# Fitting a nanobody to an acidic helix and an exposed strand

The site on this YgiT-type zinc finger domain protein from *Corynebacterium durum* poses a mixed chemical problem. A helix presents acidic and hydrophobic side chains side by side, while a neighboring strand and loop offer exposed backbone. A binder has to cover the greasy surface and also compensate the polar groups for the water it displaces.

Here we compare variants of a 124-residue nanobody, each made from the best version so far, called the working design. All structures and binding outcomes are computational predictions, not measurements.

Target sequence: MSDSSVIIVDLDVRGEREITRLADALKRWLHQQELTADIDTGRRVFTPNANCSTIAVCPRCSNKVSDWVDIANDTLTAWVEYRGEDGVSCPHCAHTSRVSEWAWRDGEPWALGELAITFHNPEHSITGSFLSRLQKQLDGHELKVIHSHL

Starting nanobody: QVQLVESGGGLVQAGGSLRLSCAASGFTGIYLSEGWYRQAPGKQRELVAAISGSGKTRYGDSVKGRFTISRGNAKNTVYLQMNSLSVEDTAVYYCARLELTRKGPGIHDPYLYWGQGTQVTVSS

A model of the two together, with the target as the first chain:
């Protein structure tokens, strides 16, 4: 039971000042809720497992991409180096979608973000109503929920 | 244990050429890019060249057209071919590798690994 996590990624926050403000507000709110979680700030890549199947499905044309890590490589690299934006172009239709918008046939989604909350082995707390309350603490930002297992 | 080992540095006359190599071992994260940075005495470390997993290359403005980065995938080695060297190219050259390294379940942090550096000295 020491091997699952729920990661909630803020997809919208930008800028060191805003990230710091929201992270601080989130810490206070979690304390008020008597919840323990890790808060991560700074550009990161969220993925359930480096060894996962990498068959992604384009959110626009529904074509499969079996080499997604290679297709996404430049986006991921520029993202973590603070010189690019969150967007991967589909090799089939050329439409650019955020990493979190790609679907996965047999795996959990990926996400790029600058602020994230991780709950380790949560018992009951990650409901739709909880997510709505969390979203309000983050200025209504779009969130991505990633379930990670070992 | 992860390692980046540079080789090929040394003394060369202005106008000459030199080829640096960087051998990577022990890495298990998601590869993003690898490249070369340099630091001259009294100056900040600067990007010289980088090559991404897709094979795209980037160069610092001062080396464009003179330096070429390449990767030998079968050997886990990245090369920097340096042509038309001048005294302004004198620096310690560092190999660097950027990858996503697992921090915990579902979280991969970017991490930039550095070699120990190799001295390149260009004499007039």
């Amino acid at each position: 039971m020491s091997d699952s996590s729920v990661i909630i990624v803020d997809l919208d926050v930008r800028g060191e000042r805003e990230i710091t403000r929201l992270a601080d507000a989130l810490k206070r709110w979690l304390h008020q809720q008597e919840l323990t979680a890790d808060i991560d700030t700074g550009r990161r890549v969220f993925t359930p497992n480096a060894n996962c199947s990498t068959i992604a499905v384009c959110p626009r044309c529904s074509n499969k991409v079996s080499d997604w890590v290679d297709i996404a490589n430049d986006t991921l690299t520029a993202w973590v180096e603070y010189r690019g934006e969150d967007g991967v172009s589909c090799p089939h239709c050329a439409h650019t979608s955020r990493v979190s918008e790609w679907a996965w046939r047999d795996g959990e989604p990926w996400a790029l973000g600058e602020l994230a909350i991780t709950f380790h082995n949560p018992e009951h707390s990650i409901t739709g109503s909880f997510l709505s309350r969390l979203q309000k603490q983050l200025d209504g930002h779009e969130l991505k929920v990633i379930h990670s297992h070992l | 244990q992860v390692q980046l080992v540079e080789s090929g540095g040394g003394l060369v006359q202005a106008g000459g050429s030199l080829r640096l190599s960087c051998a990577a071992s022990g890495f298990t994260g998601i590869y993003l890019s690898e490249g070369w940075y340099r630091q001259a005495p009294g100056k900040q470390r600067e990007l010289v060249a980088a090559i991404s997993g897709s094979g795209k290359t980037r160069y610092g403005d001062s080396v464009k057209g003179r330096f070429t980065i390449s990767r030998g995938n079968a050997k886990n080695t990245v090369y920097l071919q340096m042509n038309s060297l001048s005294v302004e190219d004198t620096a310690v050259y560092y190999c660097a590798r950027l990858e996503l390294t697992r921090k915990g379940p579902g979280i991969h942090d970017p991490y930039l690994y550095w070699g120990q550096g190799t001295q390149v000295t260009v004499s007039s």

Numbering is sequential along each chain and follows no antibody scheme. All mutations are in the binder.

## 1. G53→S/P105→G

Carrying G53→S/P105→G, the binder is predicted to bind worse than the starting design. In CDR2, serine keeps position 53 hydrogen-bonded to target N73, but binder S52 loses its bond to target D74. In CDR3, proline rests against target L150, which glycine only grazes. Either loss could matter, and neither mutation is kept.

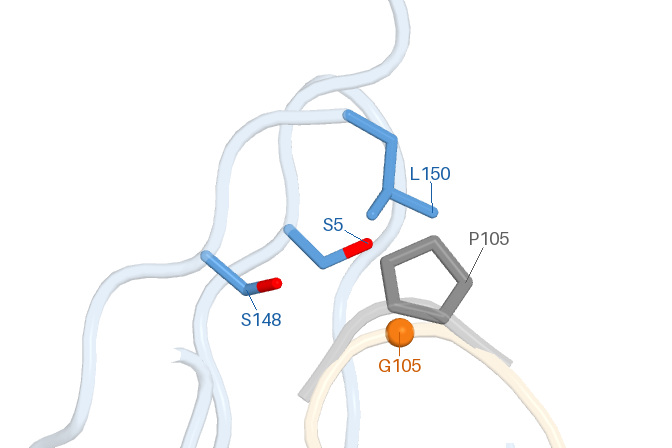
P105→G beside target S5, S148 and L150, with the old side chain in gray, the new residue in orange and target residues in blue. These views use one predicted model apiece and draw its polar contacts as dashes; a bond that most other predictions lack is treated as absent in the text.

## 2. S52→T/L100→I

In the S52→T/L100→I mutant, the modelled interaction is strengthened. Position 52 still hydrogen-bonds to target D74, and position 100 still touches target V45. Binder H108 gains packing against V45, while binder G106 loses a hydrogen bond to target S148. Both new side chains branch close to the backbone and may steady the fit, though their effects cannot be separated. This becomes the working design.

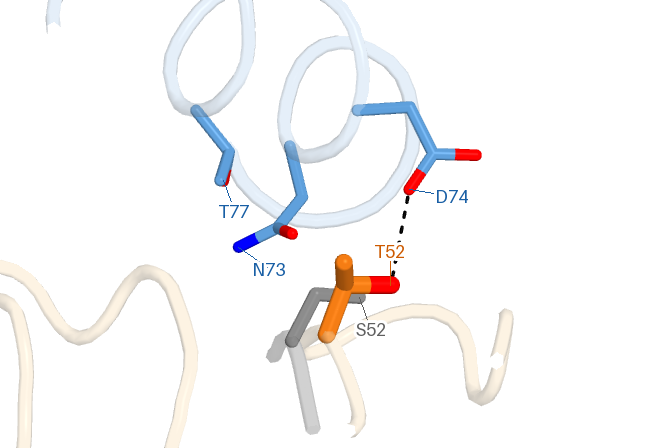
S52→T beside target N73, D74 and T77.

## 3. T52→E/D109→I

The T52→E/D109→I mutant shows poorer predicted binding. Glutamate reaches target R83 for a salt bridge, but replaces the hydrogen bond to target D74 with a close approach of negative charges. Isoleucine stays against target R44 without aspartate's salt bridge. Both changes plausibly spoil the charge match, and both are dropped.

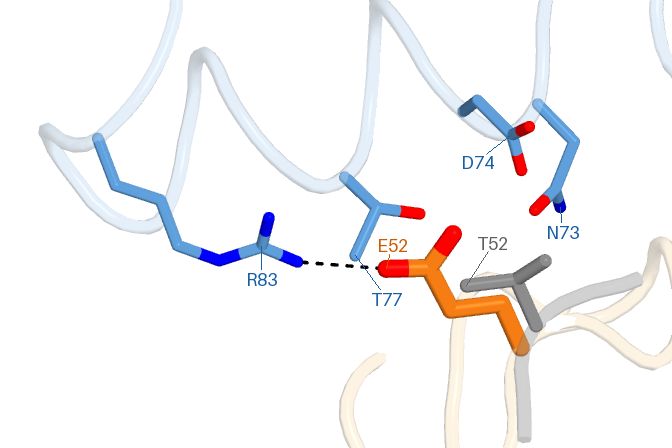
T52→E with target N73, D74, T77 and R83.

## 4. S54→H/I107→K

The computed verdict on S54→H/I107→K is sharply reduced binding. Histidine gives up serine's hydrogen bond to target D74. Lysine trades isoleucine's contact with target F46 for salt bridges to target D38 and D40, and CDR3 loses its backbone pairing with target V45 and T47. The new ion pairs seem a poor exchange, and the working design stands.

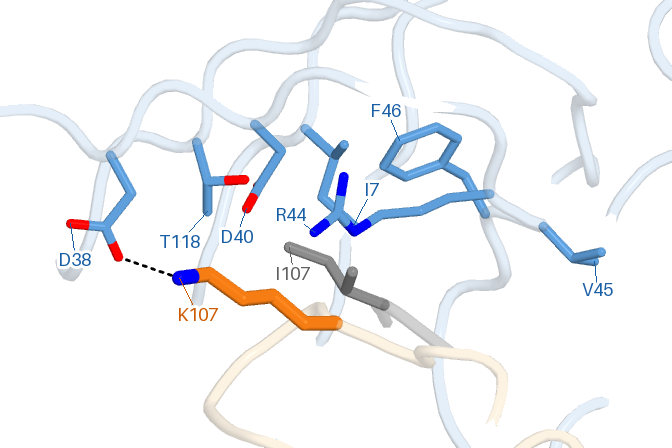
I107→K among target residues including D38, D40, R44 and F46.

## 5. L32→K

The L32→K mutant loses a great deal of predicted affinity. This CDR1 leucine lies against target L76 and T77, with its backbone bonded to target N73. The lysine version has no reliably modelled binding position, so its contacts are unknown. A likely problem is the cost of burying a charge against the helix. Leucine stays.

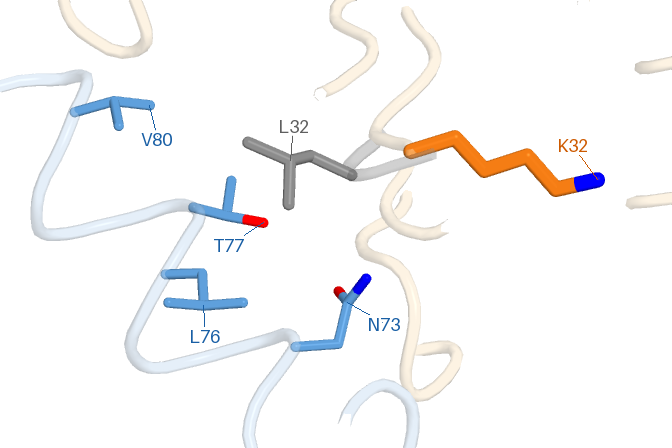
L32→K laid onto the earlier design's pose, with target N73, L76, T77 and V80.

## 6. S54→A/R102→F

With S54→A/R102→F, the binder is expected to grip the target less well. Alanine lacks the hydroxyl that bonds to target D74. Phenylalanine settles against target A50 and L150, where arginine makes little contact, but binder I107 leaves target F46 and binder H108 loses its hold on target V45. The added packing apparently cannot offset these losses, and the pair is discarded.

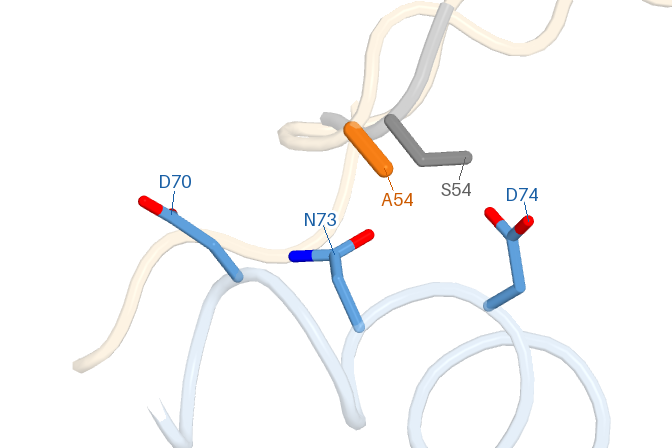
S54→A near target D70, N73 and D74.

## 7. G53→K/H108→Y

Carrying G53→K/H108→Y, the binder is predicted to bind better than the working design. Lysine adds a salt bridge to target D70 and preserves the backbone bond to target N73. Tyrosine retains histidine's backbone pairing and packing with target V45, and also lies against target T47 and A50. The side-chain hydrogen bond shifts from the backbone of T47 to that of A50.

A positive charge suits the acidic helix and a larger ring covers more of the loop, so either could explain the gain. Both are carried forward.

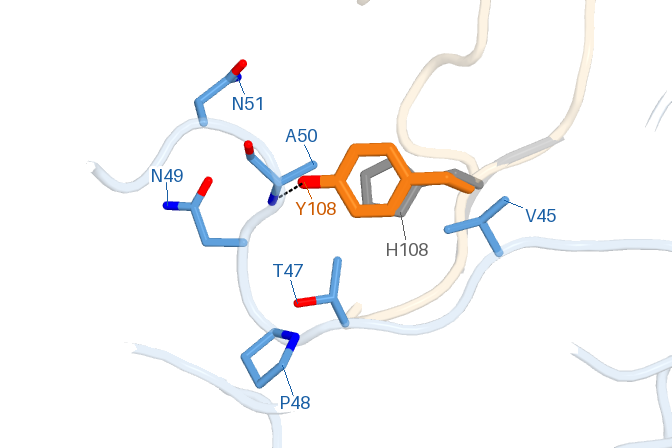
H108→Y alongside target V45 and the loop from T47 to N51.

## 8. L112→Y

In the L112→Y mutant, the computed interaction is stronger. Leucine has no lasting contact with the target, whereas tyrosine hydrogen-bonds to target E81. Its longer reach and hydroxyl group probably account for the benefit, even though binder L98 slips off target V80. Tyrosine joins the working design.

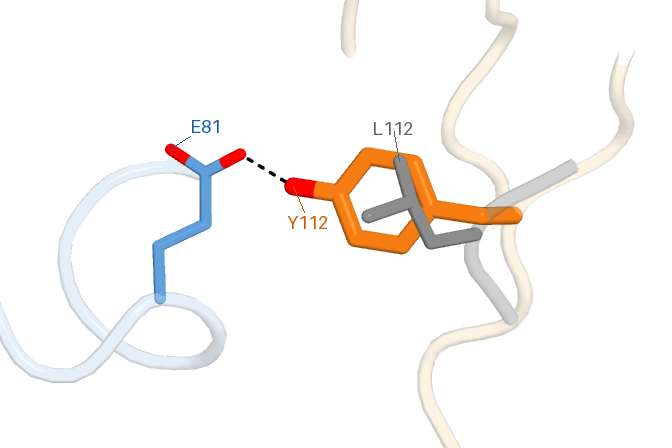
L112→Y with target E81.

## 9. L32→T

The L32→T mutant shows poorer modelled binding. Threonine loses leucine's packing against target L76 and T77 and merely brushes target N73. Binder K53 and S54 also lose their backbone bonds to N73, although some contacts form elsewhere. Together with the lysine result, this suggests that position 32 needs a hydrophobic side chain with enough reach. Leucine is retained.

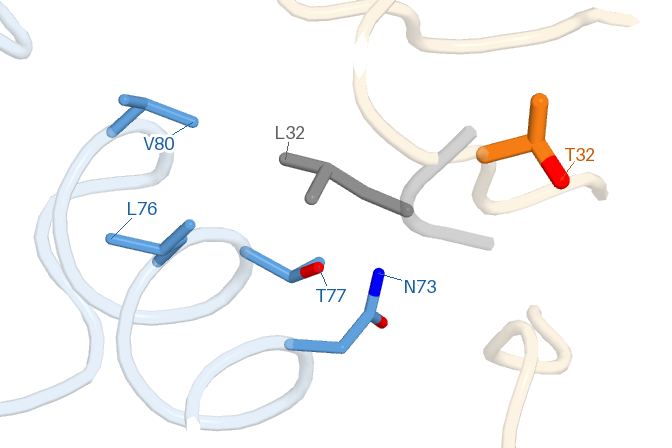
L32→T facing target N73, L76, T77 and V80.

## 10. I100→Y

For I100→Y, the predicted verdict is greatly reduced binding. Isoleucine contacts target V45, but tyrosine leans on target L76 instead. Binder L32 and T52 come away from target T77, and binder K53 loses its backbone bond to target N73. The ring may be wedging the neighboring loops off the helix, so isoleucine stays.

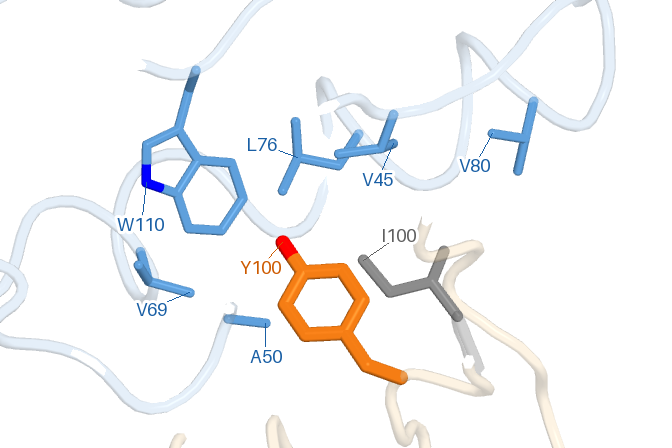
I100→Y among target residues including V45, L76, V80 and W110.

## 11. R58→Y/D109→E

The R58→Y/D109→E mutant loses predicted affinity. Arginine forms a salt bridge with target E81 and lies against target R83 despite their like charges. Tyrosine loses that bridge and scarcely reaches R83. Glutamate at 109 preserves aspartate's packing and salt bridge with target R44. The contacts point toward position 58, but the paired change cannot prove it. Neither mutation is adopted.

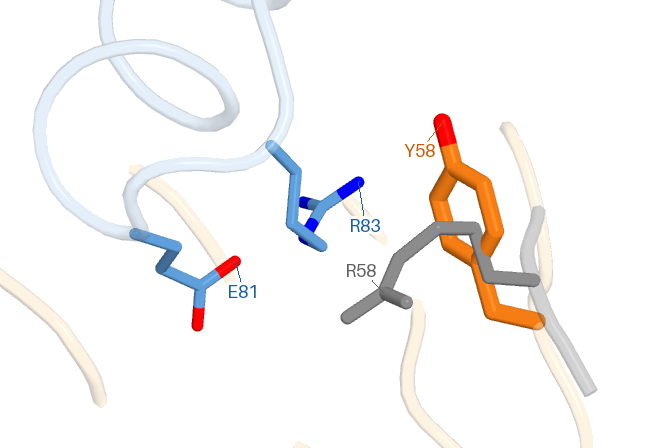
R58→Y beside target E81 and R83.

## 12. I100→F

With I100→F, the modelled grip on the target is much weaker. Phenylalanine keeps the contact with target V45 and adds target W110. However, binder T52 leaves target T77, and binder K53 and S54 lose their backbone bonds to target N73. Since tyrosine also fares badly here, ring bulk is a likelier cause than the hydroxyl. The working design is unchanged.

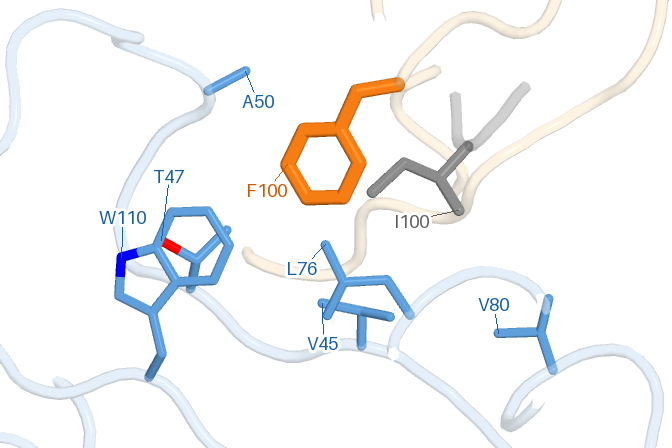
I100→F among target residues including V45, L76 and W110.

## 13. R58→K/G106→Q

Carrying R58→K/G106→Q, the binder is predicted to bind far worse than the working design. Beforehand, arginine pairs with target E81, and glycine's backbone bonds to target T47 and S148. The mutant cannot be placed on the target with confidence, so its contacts offer no explanation. Lysine conserves the charge, making crowding by glutamine a reasonable but untested guess. Both are set aside.

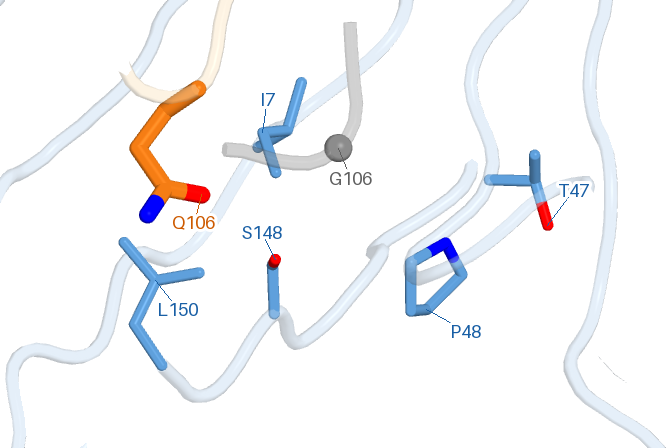
G106→Q laid onto the earlier design's pose, with target I7, T47, P48, S148 and L150.

## 14. K53→S/P110→L

In the K53→S/P110→L mutant, the computed interaction is greatly weakened. Serine hydrogen-bonds to target D70 and N73 but cannot form lysine's salt bridge. Leucine extends proline's contact with target V80 to V45 and L76. Meanwhile, binder L32 and T52 leave target T77, and T52 loses its bond to target D74. Lost charge, added bulk or a looser CDR3 could each contribute. Neither change is kept.

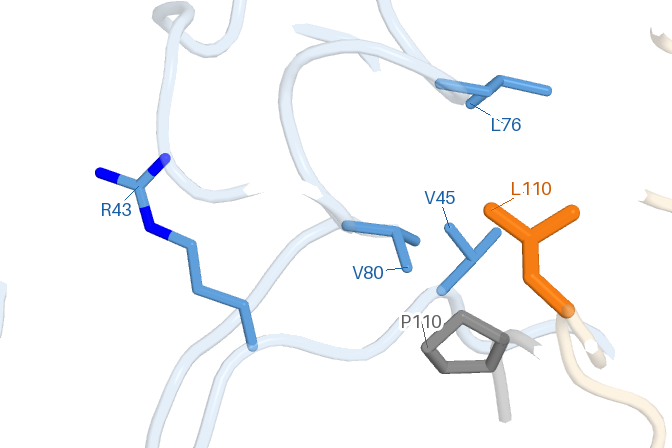
P110→L with target R43, V45, L76 and V80.

## 15. Y108→K

The Y108→K mutant shows much poorer predicted binding. Tyrosine spans target V45, T47 and A50 through packing and hydrogen bonds, while lysine finds no stable partner. Binder G106 also loses its backbone pairing with T47. A ring at 108, whether histidine or tyrosine, seems to help seat this stretch of CDR3. Tyrosine remains.

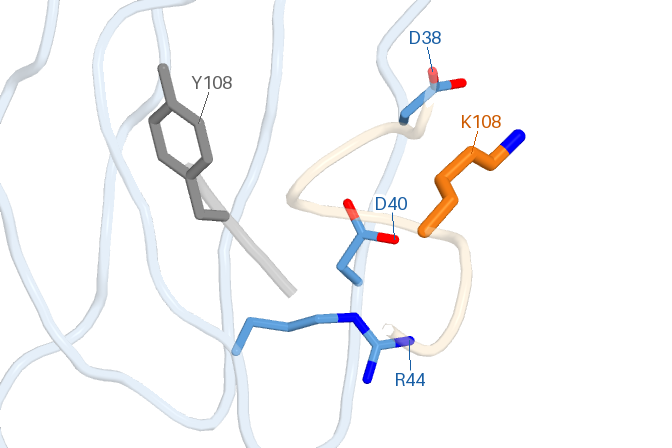
Y108→K with the old binder laid onto the new pose, near target D38, D40 and R44.

## What this target wants

The best design is mutant 8, which carries S52→T/G53→K/L100→I/H108→Y/L112→Y relative to the start. It is predicted to bind far better than the starting nanobody, and its interface is modelled with confidence.

Final sequence: QVQLVESGGGLVQAGGSLRLSCAASGFTGIYLSEGWYRQAPGKQRELVAAITKSGKTRYGDSVKGRFTISRGNAKNTVYLQMNSLSVEDTAVYYCARLEITRKGPGIYDPYYYWGQGTQVTVSS

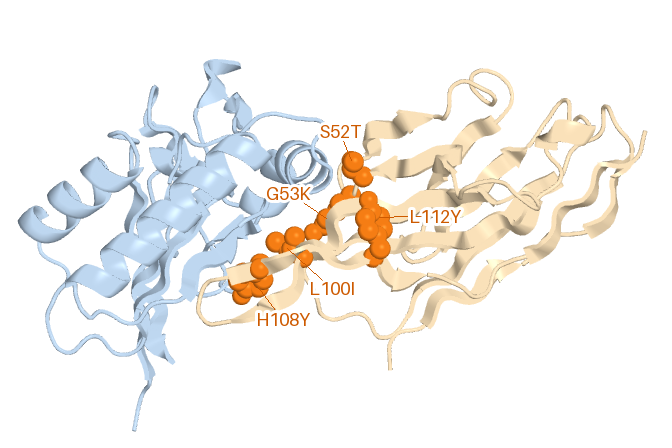
The final complex, with the target in pale blue, the binder in pale orange and side chains that differ from the start as orange spheres.

Along the helix, the predictions favor a hydrophobic anchor surrounded by polar partners. Binder L32 covers target L76 and T77, while the small hydroxyl side chains of binder T52 and S54 engage target D74. Binder K53 meets target D70, and binder R58 and Y112 meet target E81.

Along the strand and loop, they favor a CDR3 that pairs backbone to backbone through G106 and an aromatic Y108. Binder I100, I107 and P110 supply nonpolar contacts to target V45, F46 and V80, respectively, and an acidic residue at 109 complements target R44.

Single mutations support the preferences at binder positions 32, 100, 108 and 112, while the rest come from paired changes and are less certain. The predictions argue against lysine at the packing positions 32, 107 and 108, aromatic bulk at 100, and negative charge beside target D74. They also tend to disfavor new contacts that come at the expense of the helix packing or the CDR3 backbone pairing.